# Reading a nanobody's interface with a cyanobacterial acyltransferase

The starting design is a 123-residue nanobody that sets its CDR2 and CDR3 loops against a helix and the neighboring strands of its target, an acyltransferase from Cyanobacteriota. Every structure here is a computed model, and every outcome is predicted from such models rather than measured.

Target sequence: MTLHPKVNPTRRYQLACEQMPLAVYREVAAHLQQVRGVQTELIWQQSQTFDYQQSQIGGLWIEQPVDLDATEQRYLETILAFYQERYGLWVTKDPA

Starting nanobody: QVQLVESGGALVQPGGSLRLSCAASGFPISRYTTRWYRQAPGKEREWVAGINAVTGYLSYEDSVKGRFTISRDDARNTVYLQMNSLKPEDTAVYYCAAGLNVDAYDESDFKYWGQGTQVTVSS

In silico complex, binder last:
């Protein structure tokens, strides 16, 4: 018995770049969303409202298919590398 | 001093399994895109499997998909290649390579290489 629809499995991960301005995070998100099958969510002040810690962490959730086409995967990674070279290393945040 | 050291190569019968290790020293392997390559005698070196430093994306050459699994243990600063259902055509020297860029792709993007470990699949 098959109860699950045929849906591409996805994976989510969170990245941050310590010195990256929030406006640049918006640019990164826009570029990444042009990659087929990739979704992004910006992490700004919304976490601070429900988290009493005064976090300065801007960040980016990325959700992508586990089996993203190799060409699209390379495109995604090229975008990330472009910003890494200019703003510093991407750091993976603790997965939820 | 940046260094990669492969280990775990052995003689094994067809259908057998091996786990190769690539121990890194001098740098945190988690910040580098890593790949396994292999080279059989008289053949060009070919890509086998890879893990991207930033995205964690796992990639596999078509002939090893479903049989080989790449993984990384940050605590041990080591990348592994679990090889199952080994075939005689998997016989090769296996190399671990590390690239500095999040978008390391071509073989020339990988600046750090281990010495290789011999895998022989034979009856």
């Amino acid at each position: 018995m098959t109860l699950h629809p045929k849906v591409n499995p996805t994976r989510r991960y969170q990245l941050a770049c310590e010195q990256m301005p929030l406006a640049v995070y918006r640019e990164v998100a826009a570029h990444l969303q042009q990659v087929r099958g990739v979704q992004t969510e910006l992490i700004w002040q919304q976490s601070q409202t429900f988290d009493y810690q005064q976090s300065q962490i801007g960040g980016l959730w990325i959700e992508q298919p586990v089996d993203l086409d190799a060409t699209e995967q390379r495109y995604l990674e090229t975008i990330l590398a472009f910003y890494q070279e200019r703003y510093g290393l991407w750091v993976t945040k603790d997965p939820a | 001093q940046v260094q990669l050291v492969e280990s775990g190569g052995a003689l094994v019968q067809p259908g057998g399994s091996l786990r190769l290790s690539c121990a890194a020293s001098g740098f945190p392997i988690s910040r580098y895109t890593t790949r396994w390559y292999r080279q059989a005698p008289g053949k060009e070196r070919e890509w086998v499997a890879g893990i991207n430093a930033v995205t964690g994306y796992l990639s596999y050459e078509d002939s090893v998909k479903g049989r080989f699994t790449i993984s990384r243990d940050d605590a041990r600063n080591t990348v592994y290649l679990q090889m199952n259902s080994l075939k005689p055509e998997d016989t090769a020297v296996y190399y671990c390579a590390a690239g500095l860029n999040v978008d390391a792709y071509d073989e020339s993007d990988f600046k750090y290489w281990g010495q290789g470990t011999q895998v022989t699949v034979s009856s």

Residues are numbered sequentially along each chain, not by an antibody scheme. In the binder's CDR2, Asn52 and Thr55 hydrogen-bond to Glu77 on the target helix, while Val54 lies against target Leu15 and Trp90, and Tyr57 against target Gln73. From CDR3, Val102, Asp103 and Tyr105 line up along the same helix.

Each mutant carries substitutions in the nanobody and is compared with the running best, the top design so far, from which it is made.

## CDR2 and the surface around target Glu77

What happens on changing asparagine 52 to glycine? The binder's Asn52 rests against target Glu77 and hydrogen-bonds to it.

Prediction: The mutant ranks far worse than the starting design, and the model finds no reliable placement for it. Glycine has no side chain, so the likely cost is the loss of an amide that can donate a hydrogen bond to the glutamate.

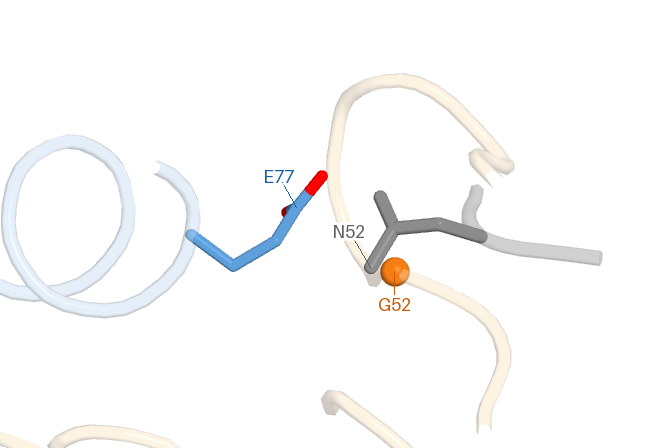
Asparagine 52 to glycine beside target Glu77, with the old side chain in gray, the new residue in orange and the target in blue. Here and below, any dashes link polar atoms that lie close in one sampled model; the text goes by what most predictions agree on, which may be fewer bonds.

What about threonine 55 to serine together with tyrosine 57 to aspartate? Thr55 touches target Tyr13 and Glu77, hydrogen-bonds to the latter, and makes a backbone hydrogen bond with target Arg11. Tyr57 leans on target Gln73.

Prediction: The pair is predicted to destabilize the complex greatly, leaving its geometry uncertain. Serine keeps the hydroxyl but drops a methyl group, while aspartate replaces a broad ring with a negative charge. Either could be responsible.

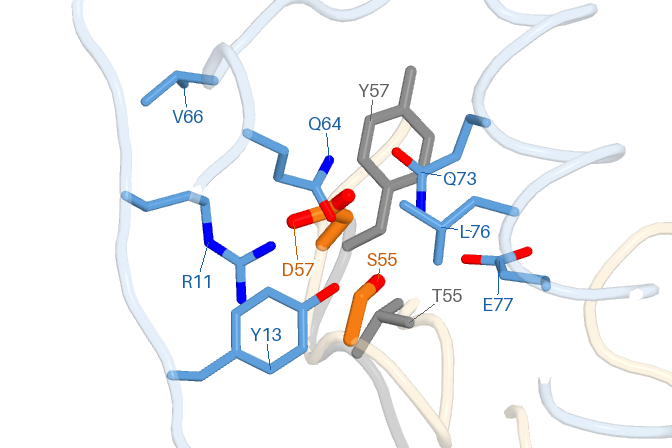
Threonine 55 to serine and tyrosine 57 to aspartate, overlaid on the earlier pose near target Arg11, Tyr13, Gln73 and Glu77.

How does changing glycine 56 to lysine play out? Gly56 only grazes target Arg11.

Prediction: The ranking is essentially unchanged, and the starting design remains the running best. Lys56 brushes target Arg11 and Thr92, which suggests that there is room for a side chain but that this flexible, charged one makes little use of it.

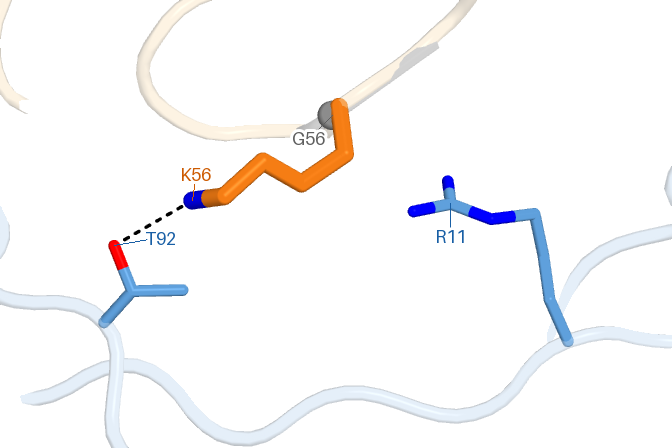
Glycine 56 to lysine, with target Arg11 and Thr92.

What follows from asparagine 52 to isoleucine plus tyrosine 57 to threonine? The original residues meet target Glu77 and Gln73, respectively.

Prediction: By the model, this mutant is less likely to bind, and its contacts cannot be read with confidence. Isoleucine's side chain cannot hydrogen-bond, and threonine has less reach than tyrosine, so both may contribute.

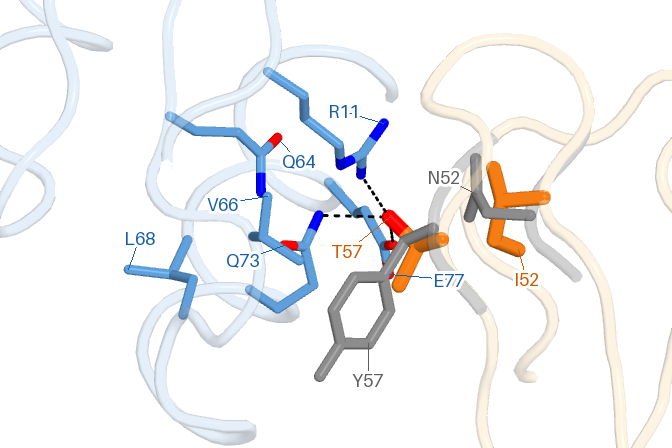
Asparagine 52 to isoleucine and tyrosine 57 to threonine, with target residues including Arg11, Gln73 and Glu77.

## Where the loops meet the helix and strands

How does the design respond to tyrosine 57 to methionine with valine 102 to tyrosine? Tyr57 contacts target Gln73, and Val102 sits against target Leu80 and Ala81.

Prediction: The modelled interaction gets much weaker, with no dependable docking arrangement. A tyrosine ring may be too large for valine's place on the helix, though its effect cannot be separated from the methionine's.

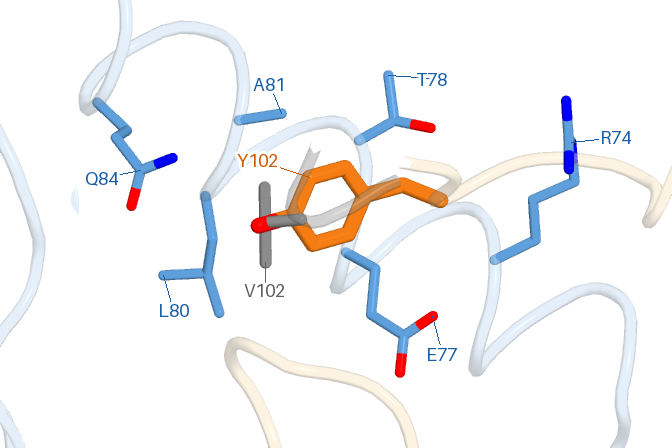
Valine 102 to tyrosine, overlaid on the earlier pose near target Glu77, Leu80, Ala81 and Gln84.

What does threonine 55 to tryptophan do? Thr55 fits against target Tyr13 and Glu77, with hydrogen bonds to target Arg11 and Glu77.

Prediction: This mutant ranks far below the running best, and the model cannot place it reliably. Tryptophan removes the hydroxyl and probably crowds a space suited to a small side chain.

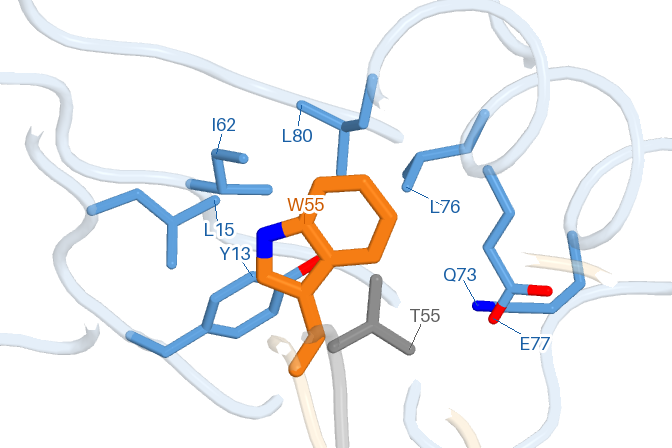
Threonine 55 to tryptophan, overlaid on the earlier pose among target Tyr13, Leu15, Leu76, Glu77 and Leu80.

What comes of changing valine 54 to aspartate? Val54 nestles against target Leu15 and Trp90.

Prediction: Binding becomes far less likely in the model, and no clear pose emerges. Aspartate is close to valine in size, so the probable trouble is chemical: a charge gives up favorable contact with water when it lies against nonpolar side chains.

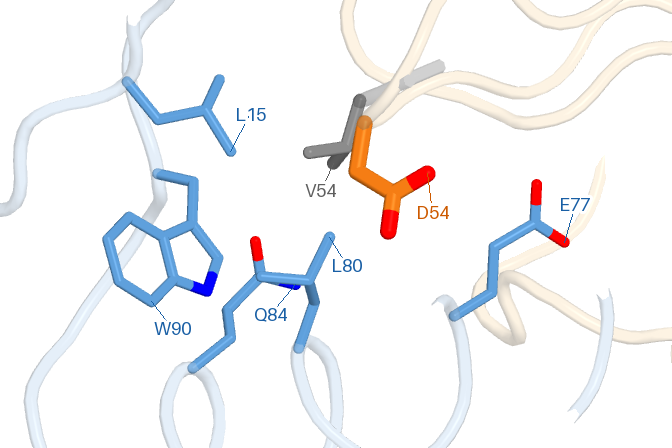
Valine 54 to aspartate, overlaid on the earlier pose near target Leu15, Glu77, Leu80 and Trp90.

And asparagine 52 to lysine? Asn52's partner is the negatively charged target Glu77, which it touches and hydrogen-bonds to.

Prediction: The substitution is predicted to destabilize the complex severely, and the nanobody's position becomes uncertain. Lysine could form a salt bridge in principle, but its length may put the charge in the wrong place. Geometry seems to matter more here than opposite charges.

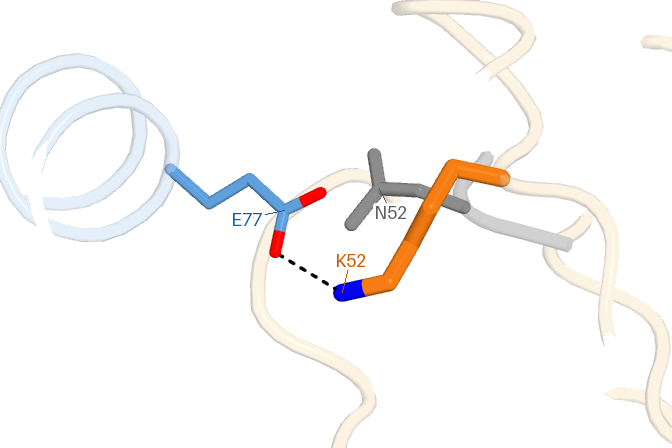
Asparagine 52 to lysine, with target Glu77.

What is the effect of glycine 56 to leucine? Gly56 has only a glancing contact with target Arg11.

Prediction: The mutant ranks better and becomes the running best, so Leu56 is carried forward. The leucine settles against target Thr92, and binder Val54 gains a backbone hydrogen bond to that same residue. Leucine's compact, nonpolar end may seat the loop against the strand in a way that lysine does not.

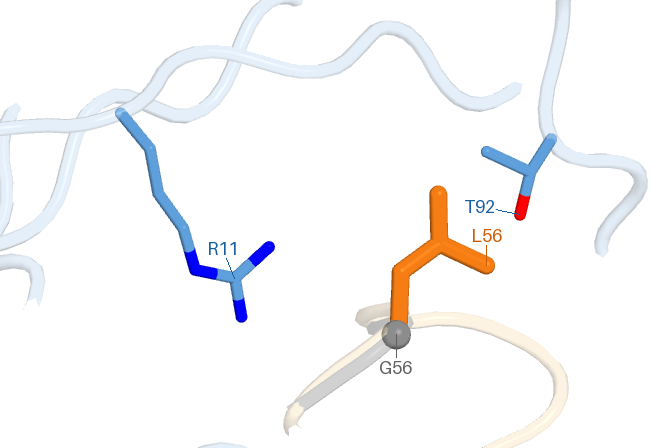
Glycine 56 to leucine, with target Arg11 and Thr92.

## The patch around target Ala81 and Trp90

How does valine 102 to glutamine fare? In the running best, Val102 contacts target Glu77, Ala81 and Gln84.

Prediction: The modelled interaction weakens sharply, with no trustworthy pose to inspect. Despite the polar neighbors, a longer, polar side chain seems a poor replacement for valine's close fit against the small alanine.

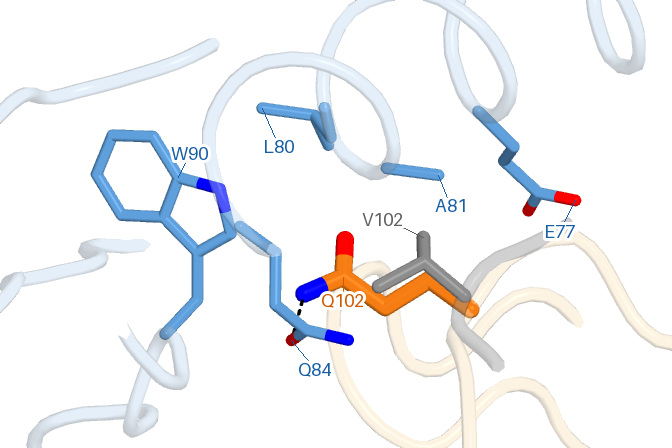
Valine 102 to glutamine, with target Glu77, Leu80, Ala81, Gln84 and Trp90.

What happens with valine 54 to methionine? Val54 touches target Leu15 and Trp90 and now has its backbone hydrogen bond to target Thr92.

Prediction: The design ranks far worse, and its placement is unresolved. Methionine is also nonpolar, so hydrophobicity alone appears insufficient. Taken with the aspartate result, this suggests a site that needs both valine's chemistry and its short, branched shape.

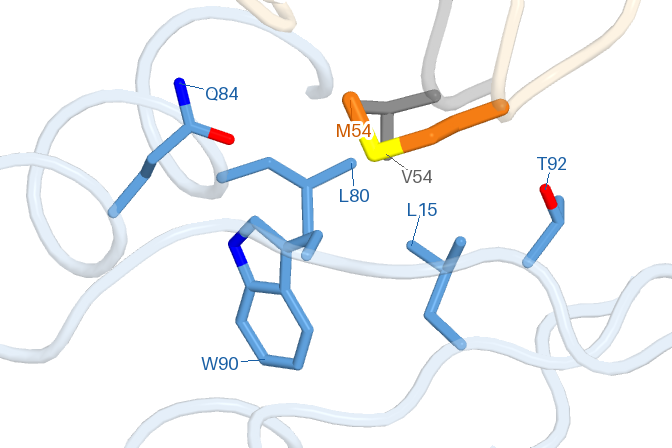
Valine 54 to methionine, with target Leu15, Leu80, Gln84, Trp90 and Thr92.

What about leucine 56 to isoleucine alongside valine 102 to threonine? Leu56 rests on target Thr92, and Val102 on target Glu77, Ala81 and Gln84.

Prediction: The model makes this mutant far less likely to bind. Ile56 merely skims target Arg11, and Thr102 keeps no consistent contact with the target. Both substitutions roughly preserve size, but one moves a branch and the other swaps a methyl for a hydroxyl. Either might unseat the loops.

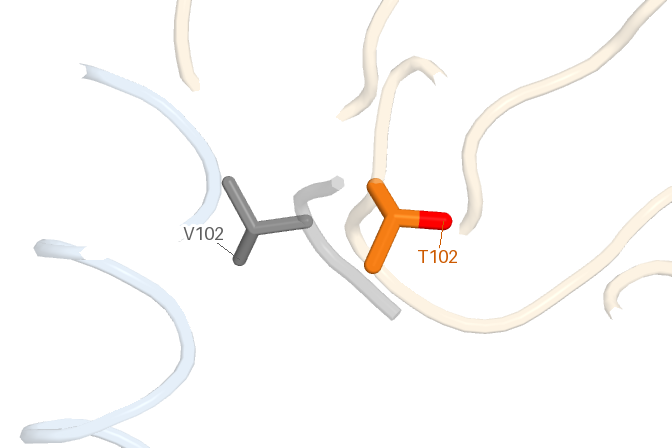
Valine 102 to threonine, with the old binder overlaid on the new pose and no target residue near enough to draw.

Where does aspartate 103 to tryptophan leave the design? Asp103 lies against target Ala81.

Prediction: A large destabilization of the complex is predicted, and the model settles on no convincing arrangement. The bulky double ring may keep CDR3 from lying close to the helix.

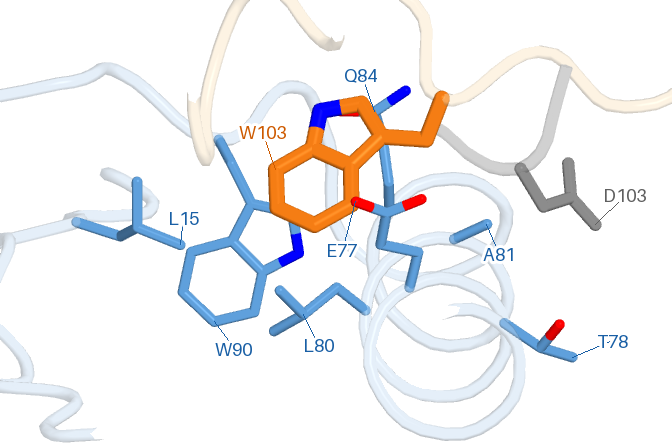
Aspartate 103 to tryptophan, with target residues including Glu77, Thr78, Ala81 and Trp90.

## Along the target helix from Gln73 to Ala81

What results from threonine 55 to arginine with valine 102 to serine? In the running best, Thr55 touches target Tyr13 and hydrogen-bonds to target Arg11, Gln73 and Glu77. Val102 meets target Glu77, Ala81 and Gln84.

Prediction: This pair ranks much worse, and its contacts are too uncertain to describe. Arginine may be too long for threonine's space, and serine offers less nonpolar surface than valine, but the loss cannot be assigned to one alone.

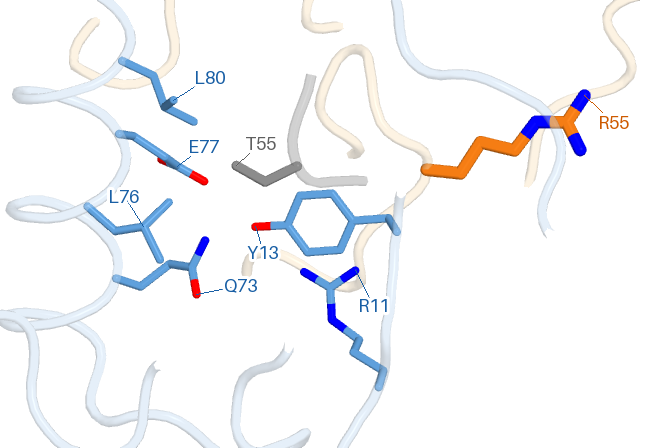
Threonine 55 to arginine, overlaid on the earlier pose near target Arg11, Tyr13, Gln73 and Glu77.

How does tyrosine 57 to histidine compare? Tyr57 lies against target Gln73.

Prediction: The modelled interaction gets stronger, and His57 joins Leu56 in the running best. Histidine touches the same target Gln73, so the contacts do not explain the gain. A smaller polar ring may simply fit more comfortably.

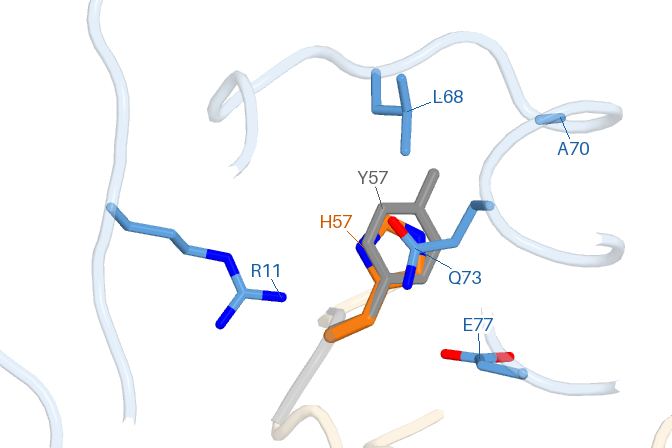
Tyrosine 57 to histidine, with target Arg11, Leu68, Ala70, Gln73 and Glu77.

What does aspartate 103 to alanine do? Asp103's contact is with target Ala81.

Prediction: The mutant ranks about level with the running best, which keeps its aspartate. Ala103 makes only light contact with target Ala81, while binder Val102 picks up target Leu80. Set beside the tryptophan result, this suggests that avoiding bulk matters more at position 103 than keeping the charge.

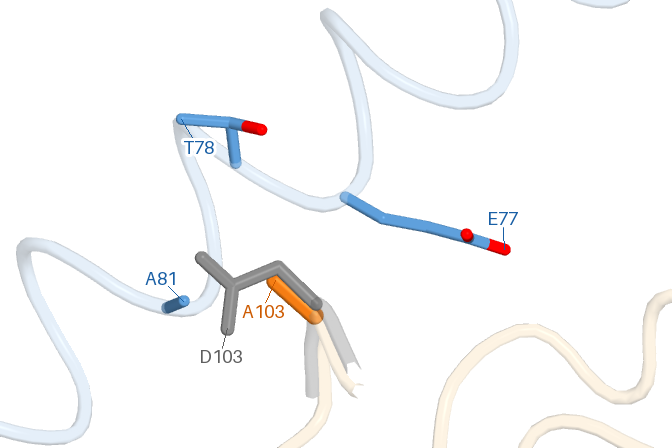
Aspartate 103 to alanine, with target Glu77, Thr78 and Ala81.

What follows from threonine 55 to tyrosine and tyrosine 105 to tryptophan? Thr55 engages target Arg11, Tyr13 and Glu77, and Tyr105 rests against target Arg74.

Prediction: By the model, binding is much less likely, and no pose is dependable. Crowding at position 55 would fit the results with tryptophan and arginine there. The separate effect of Trp105 is unknown.

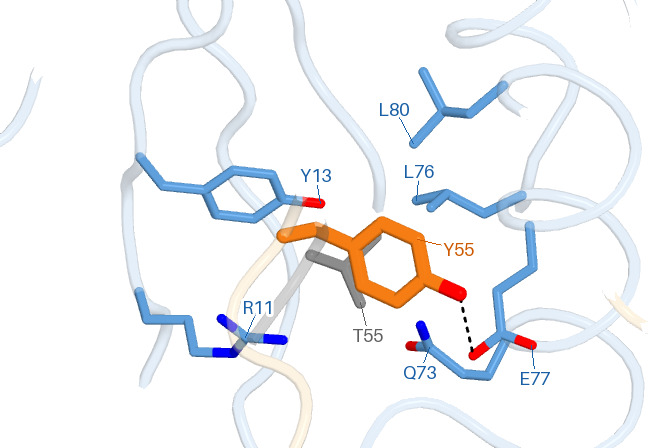
Threonine 55 to tyrosine, with target residues including Arg11, Tyr13, Gln73 and Glu77.

How does the design respond to asparagine 101 to serine with aspartate 106 to tyrosine? Neither original residue has a consistent contact with the target.

Prediction: The pair is predicted to stabilize the complex, and both substitutions enter the running best. Ser101 only brushes target Ala81, as Tyr106 does target Arg74. Elsewhere, binder Arg31 in CDR1 now meets target Leu89, and binder Asp103 gains contact with target Glu77 and a hydrogen bond to target Thr78. The benefit may be indirect, through a shift in how CDR3 sits, and neither substitution can be credited alone.

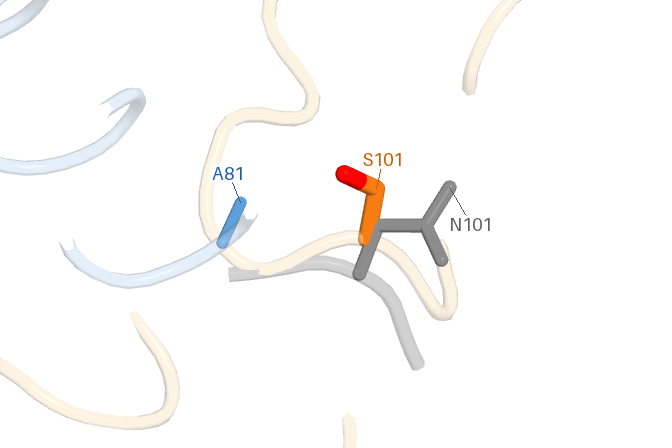
Asparagine 101 to serine, with target Ala81.

## The whole interface

The best design overall combines glycine 56 to leucine, tyrosine 57 to histidine, asparagine 101 to serine and aspartate 106 to tyrosine. It ranks far better than the starting design, although confidence in its predicted interface is moderate.

Final nanobody: QVQLVESGGALVQPGGSLRLSCAASGFPISRYTTRWYRQAPGKEREWVAGINAVTLHLSYEDSVKGRFTISRDDARNTVYLQMNSLKPEDTAVYYCAAGLSVDAYYESDFKYWGQGTQVTVSS

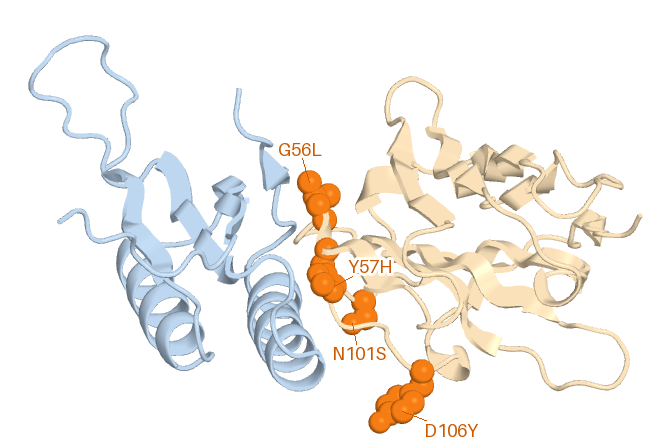
The final complex, with the target in pale blue, the binder in pale orange and the side chains that differ from the start as orange spheres.

The predictions favor a binder built around compact side chains. Binder Asn52 and Thr55 supply short hydrogen-bond donors for target Glu77. Binder Val54 provides a small, branched, nonpolar surface for target Leu15 and Trp90, and binder Val102 does the same near target Ala81. Every mutant that alters one of these positions ranks worse, including at least one single substitution at each.

Around that core, the model prefers leucine at binder position 56, against target Thr92, and histidine at 57, against target Gln73. In CDR3 it favors Ser101 and Tyr106 as a pair, with a small residue at 103. Alanine is tolerated there before the pair is added, though its side chain could not hydrogen-bond to target Thr78. Binder Tyr105 contacts target Arg74, but is never varied alone.

The predictions argue against bulk at binder positions 55 and 103, charge or extra length at 54, polar replacements at 102, and trading the amide at 52 for glycine or a long, charged chain. In these models, the target favors a binder that keeps its close-fitting center intact and varies the residues beside it.